Q: A tyrosine sits on a loop of the target, a ricin B lectin domain-containing protein from Rhizopogon, with a nanobody's CDR3 gathered around it. What else meets at this site?

Target: MSAFPSSGVYAIKFVKLGCYAAIPKGENILEGLYRTMEPVAIKWELKYVDESTDERVCTLTDIDSEDCLGVASVQSNMPVQRMSPTQEWKLKRTDEGFAIYQVANDITYAWSLSQAGEPVLISESMPLQSWAFE

Starting nanobody: QVQLVESGGGLVQPGGSLRLSCAASGITLSNNTVGWYRQAPGKQRELVARSANGGYSIYADSVKGRFTISRDNDKSTVYLQMNSLKPEDTAVYYCNIRIFFEEEIYQEESWGQGTQVTVSS

Here is the predicted structure of the unmutated complex.
Amino acid sequence: MSAFPSSGVYAIKFVKLGCYAAIPKGENILEGLYRTMEPVAIKWELKYVDESTDERVCTLTDIDSEDCLGVASVQSNMPVQRMSPTQEWKLKRTDEGFAIYQVANDITYAWSLSQAGEPVLISESMPLQSWAFE
Amino acid sequence: QVQLVESGGGLVQPGGSLRLSCAASGITLSNNTVGWYRQAPGKQRELVARSANGGYSIYADSVKGRFTISRDNDKSTVYLQMNSLKPEDTAVYYCNIRIFFEEEIYQEESWGQGTQVTVSS
């Protein structure tokens, strides 16, 4: 069982396919890309909102800009993208890493990727997909 | 060897329409990402539109509602329908494909040589 990552700067890997959450330069939507592509935003600063509780609430911010990752609305099939103002994400352990999600109306909407080259969407589908902070 | 050949560019008056085509050889479009980029003189190349394999399309804000990307996987051809053209759409338009190699855990890009679009009175 993996320890929660500390606040810091990470690449975020989709465990199933080994691709990374990234945004090509000049674009806004988070996609699953292999590390060999450049130039991309691929390093994200994880910052916990409150480390005094077991609730792992954080923000994810591009290290080269002020833009944070978020969604335009919390519903299925919305792409994760650059957003302002800052949005919060929750982390939950999975068997192989962490789910990254938001909650609306008691429904969990977690990062979901179907293939490399597709947008990272939020989805209420199960099982939760695993992401690794590297 | 992957080759991409664009066509359909030209001179058009403001408010007019053009349809760009990109014929791909040496690769199928299925399971790959295809797109159109443009570059005006003195500017960086910018995304115009991208079509992901699952049908999700991404558009630059400046072209939303005016441009439509489509693909015909059977003919290995990518299209860009451009309506309500403006002088600021003047650029060389490039077709792009991202090719994903899941077992080797990498992707690479292939680019066409470009087609000129000029929007002028």

A: Besides that tyrosine, Y34, the target offers E27 and E31, which form salt bridges with binder R50, and a loop from Q115 to P119 that meets CDR2. Numbering is sequential, with no antibody scheme. Every structure and binding effect described here is a computed prediction, never a measurement.

Q: Each round mutates the template, the best binder so far. Round one makes N31F in CDR1, with F101T and E102R in CDR3. What do the old residues touch?

A: Binder N31 grazes target Q115, while F101 and E102 graze target Y34. The set is predicted to be strongly deleterious. No reliable pose emerges, and such faint original contacts do not explain why.

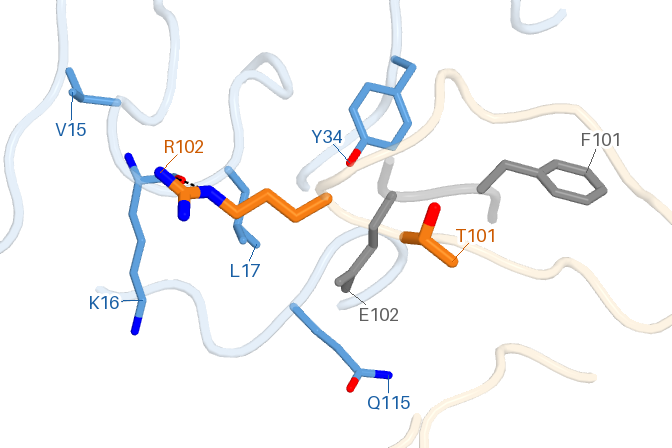
E102R and F101T near target L17, Y34 and Q115, with old side chains gray, new ones orange and target residues blue. These views use one predicted model apiece and draw its polar contacts as dashes; the discussion ignores those that don't recur across predictions.

Q: Round two makes A52Y and G54S in CDR2, with F100V in CDR3?

A: A52 rests against target E118, G54 hydrogen-bonds to E118 through its backbone, and F100 covers target L33, Y34, A116 and G117. The result is predicted to be neutral, so the template stays. Y52 and S54 add hydrogen bonds to target E31 and E118 respectively, while V100 keeps only Y34 and A116. Gains and losses may cancel.

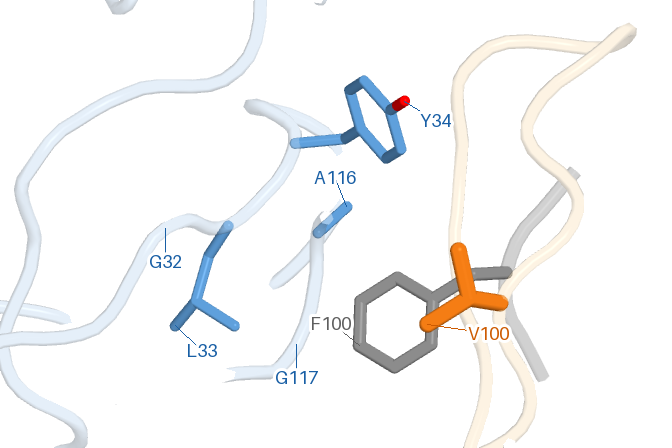
F100V beside target L33, Y34, A116 and G117.

Q: What about Y56R in CDR2, with I105L and Q107Y in CDR3?

A: Y56 lies against target P79 and P119. I105 and Q107 both touch target Y34, and Q107 also hydrogen-bonds to its backbone. This variant comes out far behind in the prediction, with no dependable pose. Losing a ring against the prolines or an amide against the backbone could each be costly.

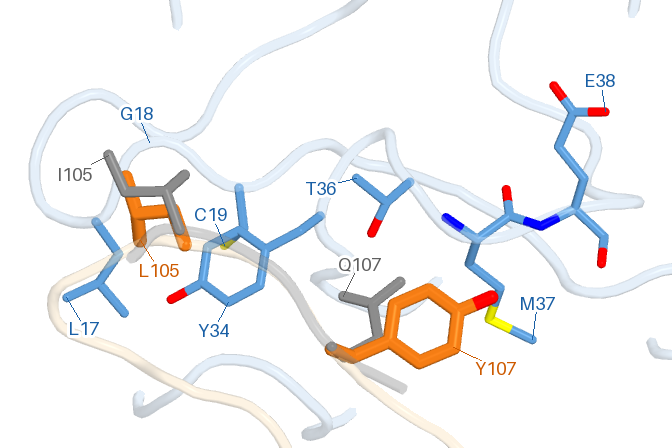
Q107Y and I105L, laid onto the template's pose, near target Y34, T36 and M37.

Q: Round four combines A52R, G54K and, in CDR3, E109M. How does it fare?

A: A52 and G54 contact target E118, and E109 just brushes target M37. The combination is computed to be highly unfavorable and cannot be placed with confidence. Positive charges might seem to suit the target's glutamates, but these long side chains may not fit.

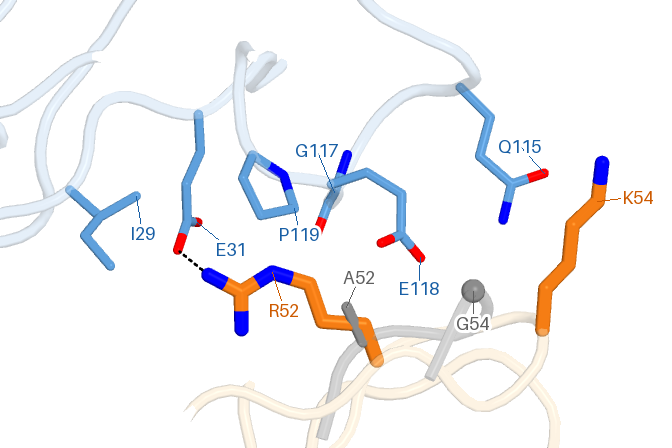
A52R and G54K near target E31, E118 and P119.

Q: And G54L, F100L and I105L together?

A: G54 holds the backbone bond to target E118, F100 spans the target patch from Y34 to G117, and I105 touches Y34. The trio is predicted to weaken binding. L54 loses the bond, L100 retains only A116, and L105 stays on Y34. Binder R98 and Q107 pick up target L33, apparently without making up for those losses.

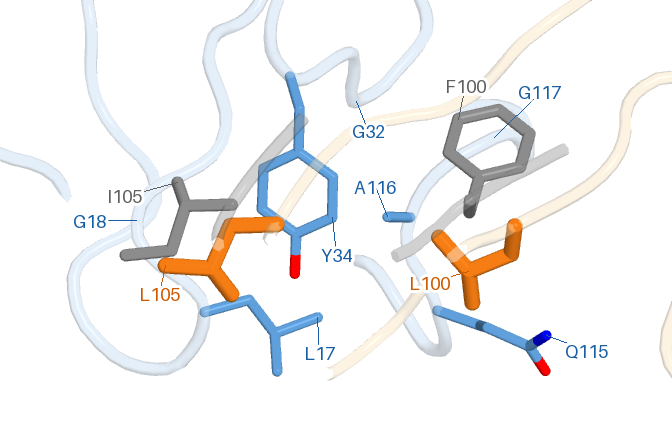
F100L and I105L near target Y34, A116 and G117.

Q: Round six takes I105L alone. What happens?

A: I105 leans on target Y34. The mutation is predicted to be beneficial, and the variant becomes the template. Leucine touches the same ring, while binder Y37 loses its hydrogen bond to target E27, so the contacts do not explain the gain. Branching farther from the backbone may suit the CDR3 loop better.

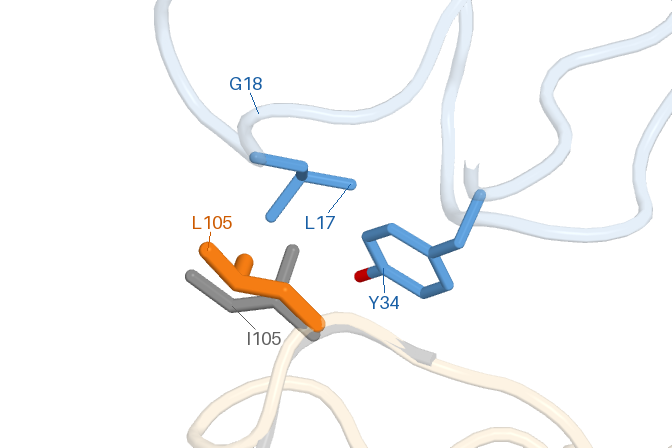
I105L beside target L17, G18 and Y34.

Q: Next come T33V in CDR1, G54S and E109D. What do they replace?

A: Binder T33 hydrogen-bonds to the backbone of target G117, G54 bonds to E118, and E109 skims M37. The variant scores above the template and replaces it. V33 now rests on G117, and S54 keeps the backbone bond while its hydroxyl also reaches E118. That may outweigh D109 approaching the like-charged target E38 and binder R98 losing its salt bridge to target E31, though no mutation is isolated.

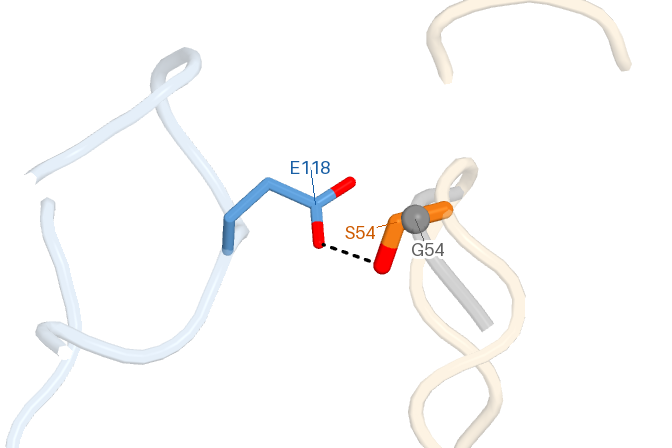
G54S beside target E118.

Q: What does A52F do by itself?

A: A52 touches only target E118. The mutation is computed to be neutral and is not kept. The ring spreads over target E31, G117, E118 and P119, and the backbone of binder N31 bonds to target Q115. More contact evidently need not improve the prediction.

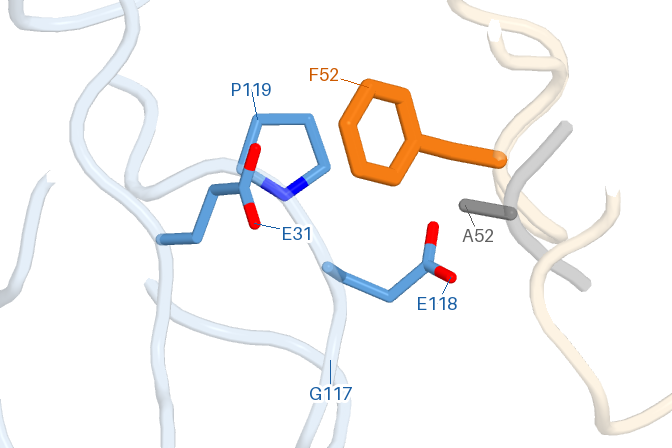
A52F among target E31, G117, E118 and P119.

Q: Round nine stays within CDR3, with F100L, E102V and L105G?

A: F100 covers its usual target patch, E102 grazes target L17 and Y34, and L105 sits against Y34. The set comes out behind in the prediction. V102 settles on Y34, G105 makes a backbone hydrogen bond with target R35, and CDR2 gains contacts. However, both positions 100 and 105 let go of Y34, which plausibly costs more.

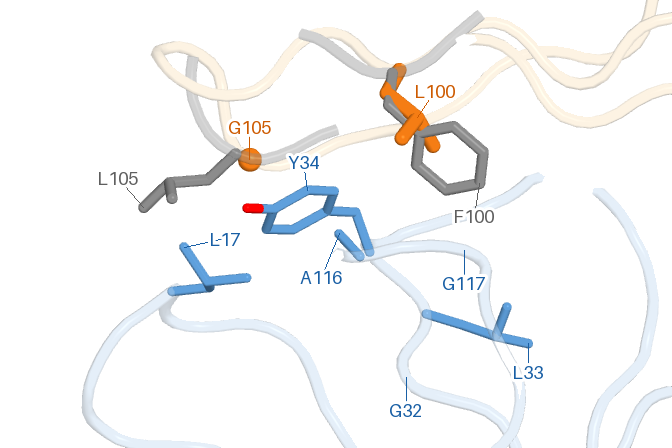
F100L and L105G near target L33, Y34 and A116.

Q: How about L29I in the binder's CDR1?

A: L29 has no lasting contact with the target. The swap is predicted to be neutral, leaving the template as it is. Isoleucine makes no lasting contact either, as expected for a conservative change away from the interface.

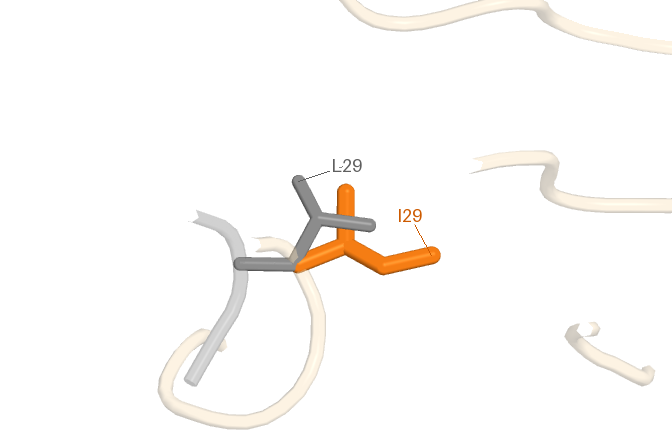
L29I, with no target residue near enough to be drawn.

Q: Round eleven joins A52F, N53A and F100L. What follows?

A: A52 touches target E118, N53 bonds to it through the backbone, and F100 covers target L33, Y34, A116 and G117. Together they are predicted to strengthen binding, and all enter the template. F52 spreads out as before, A53 keeps the backbone bond, and L100 retains only A116. Binder R98 regains target E31, E102 settles on Y34, and L105 forms a backbone bond with target R35. Since A52F alone is neutral, the gain seems to need one or both partners, perhaps by letting CDR3 reseat.

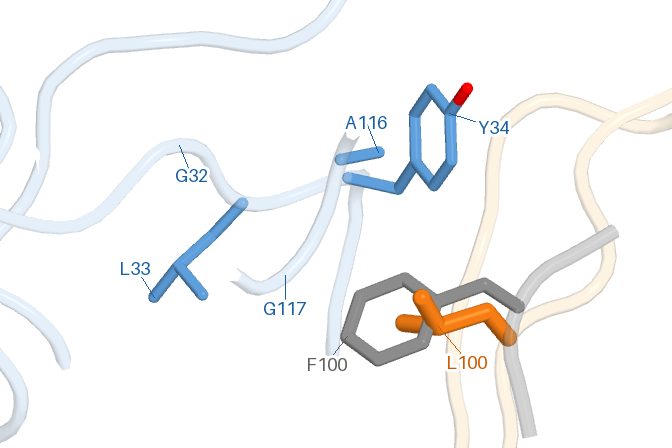
F100L near target L33, Y34, A116 and G117.

Q: What does Y106I do in CDR3?

A: In this template Y106 lies against target R35. The mutation is computed to be unfavorable and is dropped. I106 only skims Y34 and R35, and binder L105 loses its backbone bond to R35. A flat ring probably supports the arginine, and the neighboring backbone, better than a short branched side chain.

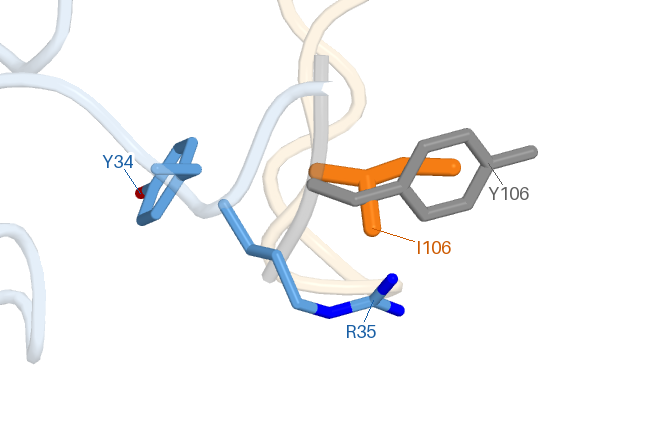
Y106I beside target Y34 and R35.

Q: And S54R with L100Y and L105I?

A: S54 bonds to target E118 through backbone and hydroxyl, L100 touches A116, and L105 touches Y34 while bonding to R35. The variant scores far below the template. R54 keeps the backbone bond but forms no salt bridge, and Y100 reaches Y34, A116 and G117. Binder positions 105 and 107 lose their backbone bonds to R35, and R98 loses target E31, suggesting that CDR3 is unseated.

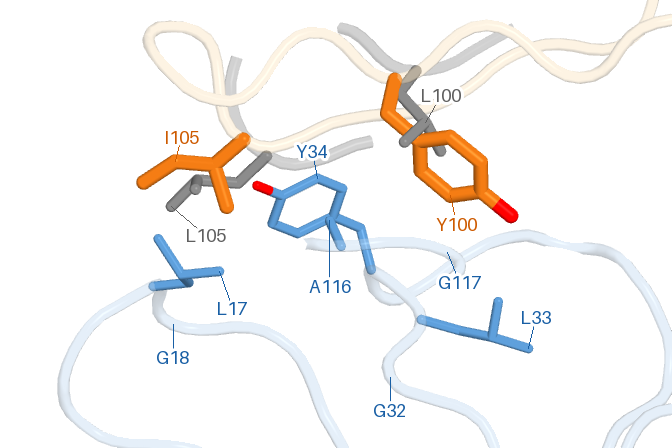
L100Y and L105I near target L33, Y34, A116 and G117.

Q: Round fourteen adds a hydroxyl, with F52Y?

A: F52 covers target E31, G117, E118 and P119. The variant comes out level in the prediction, so F52 stays. Tyrosine keeps those contacts and hydrogen-bonds to E31, while binder R98 bonds to the backbone of G117. The new bonds may merely repay the cost of shedding water.

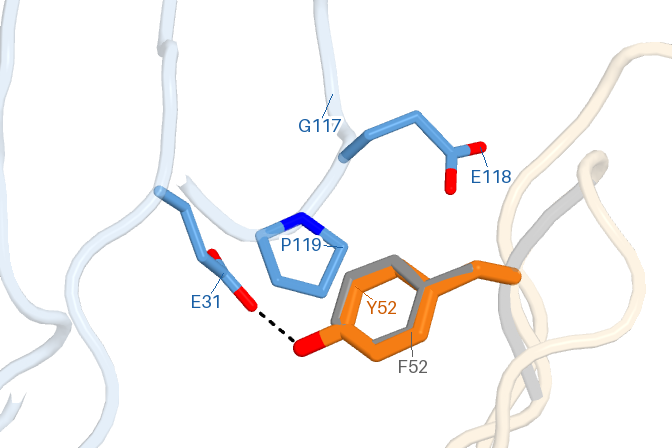
F52Y among target E31, G117, E118 and P119.

Q: What about E102V, L105G and Y106G?

A: E102 and L105 sit against target Y34, while L105 and Y106 engage target R35. The set is predicted to be deleterious and is not kept. All the new residues merely brush Y34, and binder Q107 loses its R35 bond and its contact with target T36. Adjacent glycines remove packing surface and probably loosen the loop.

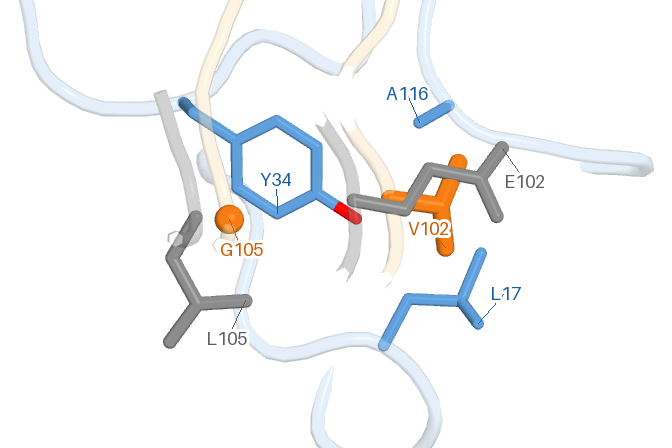
L105G and E102V near target L17, Y34 and A116.

Q: Which design is best overall?

A: The round eleven template, carrying T33V, A52F, N53A, G54S, F100L, I105L and E109D. It comes out far ahead of the start in the prediction, with a confidently modelled interface.

Final nanobody: QVQLVESGGGLVQPGGSLRLSCAASGITLSNNVVGWYRQAPGKQRELVARSFASGYSIYADSVKGRFTISRDNDKSTVYLQMNSLKPEDTAVYYCNIRILFEEELYQEDSWGQGTQVTVSS

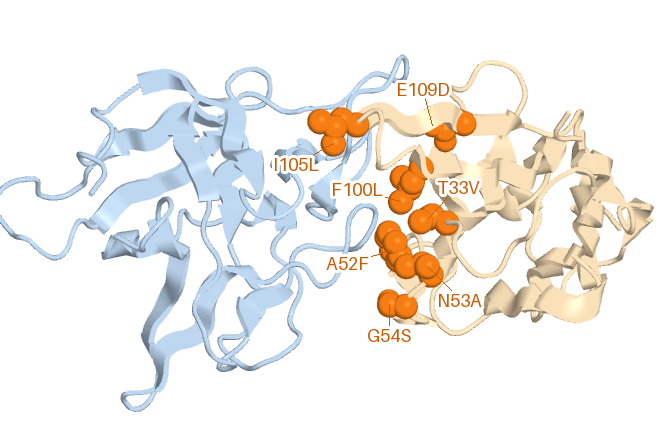
The final complex, with the target pale blue, the binder pale orange and the side chains that differ from the start as orange spheres.

Q: What does this target want from a binder?

A: Around target Y34 and R35, the predictions favor leucine at binder position 105 and tyrosine at 106, with the backbones of 105 and 107 bonded to R35 and Q107 also holding Y34. Leucine at 100, against target A116, serves in the best design but also appears in losing combinations.

At target E118, they favor CDR2 backbone hydrogen bonds and a small serine at 54. Either phenylalanine or tyrosine fits at 52. The best design also keeps R50 and R98 paired with target E31, R50 and Y37 on target E27, and Y56 against target P119 and L121, though none of these is probed alone.

The predictions discourage isoleucine at 106 and, on the evidence of combined mutations only, long side chains at 54, glycines at 105 and 106, and added positive charges in CDR2, however inviting the target's glutamates look.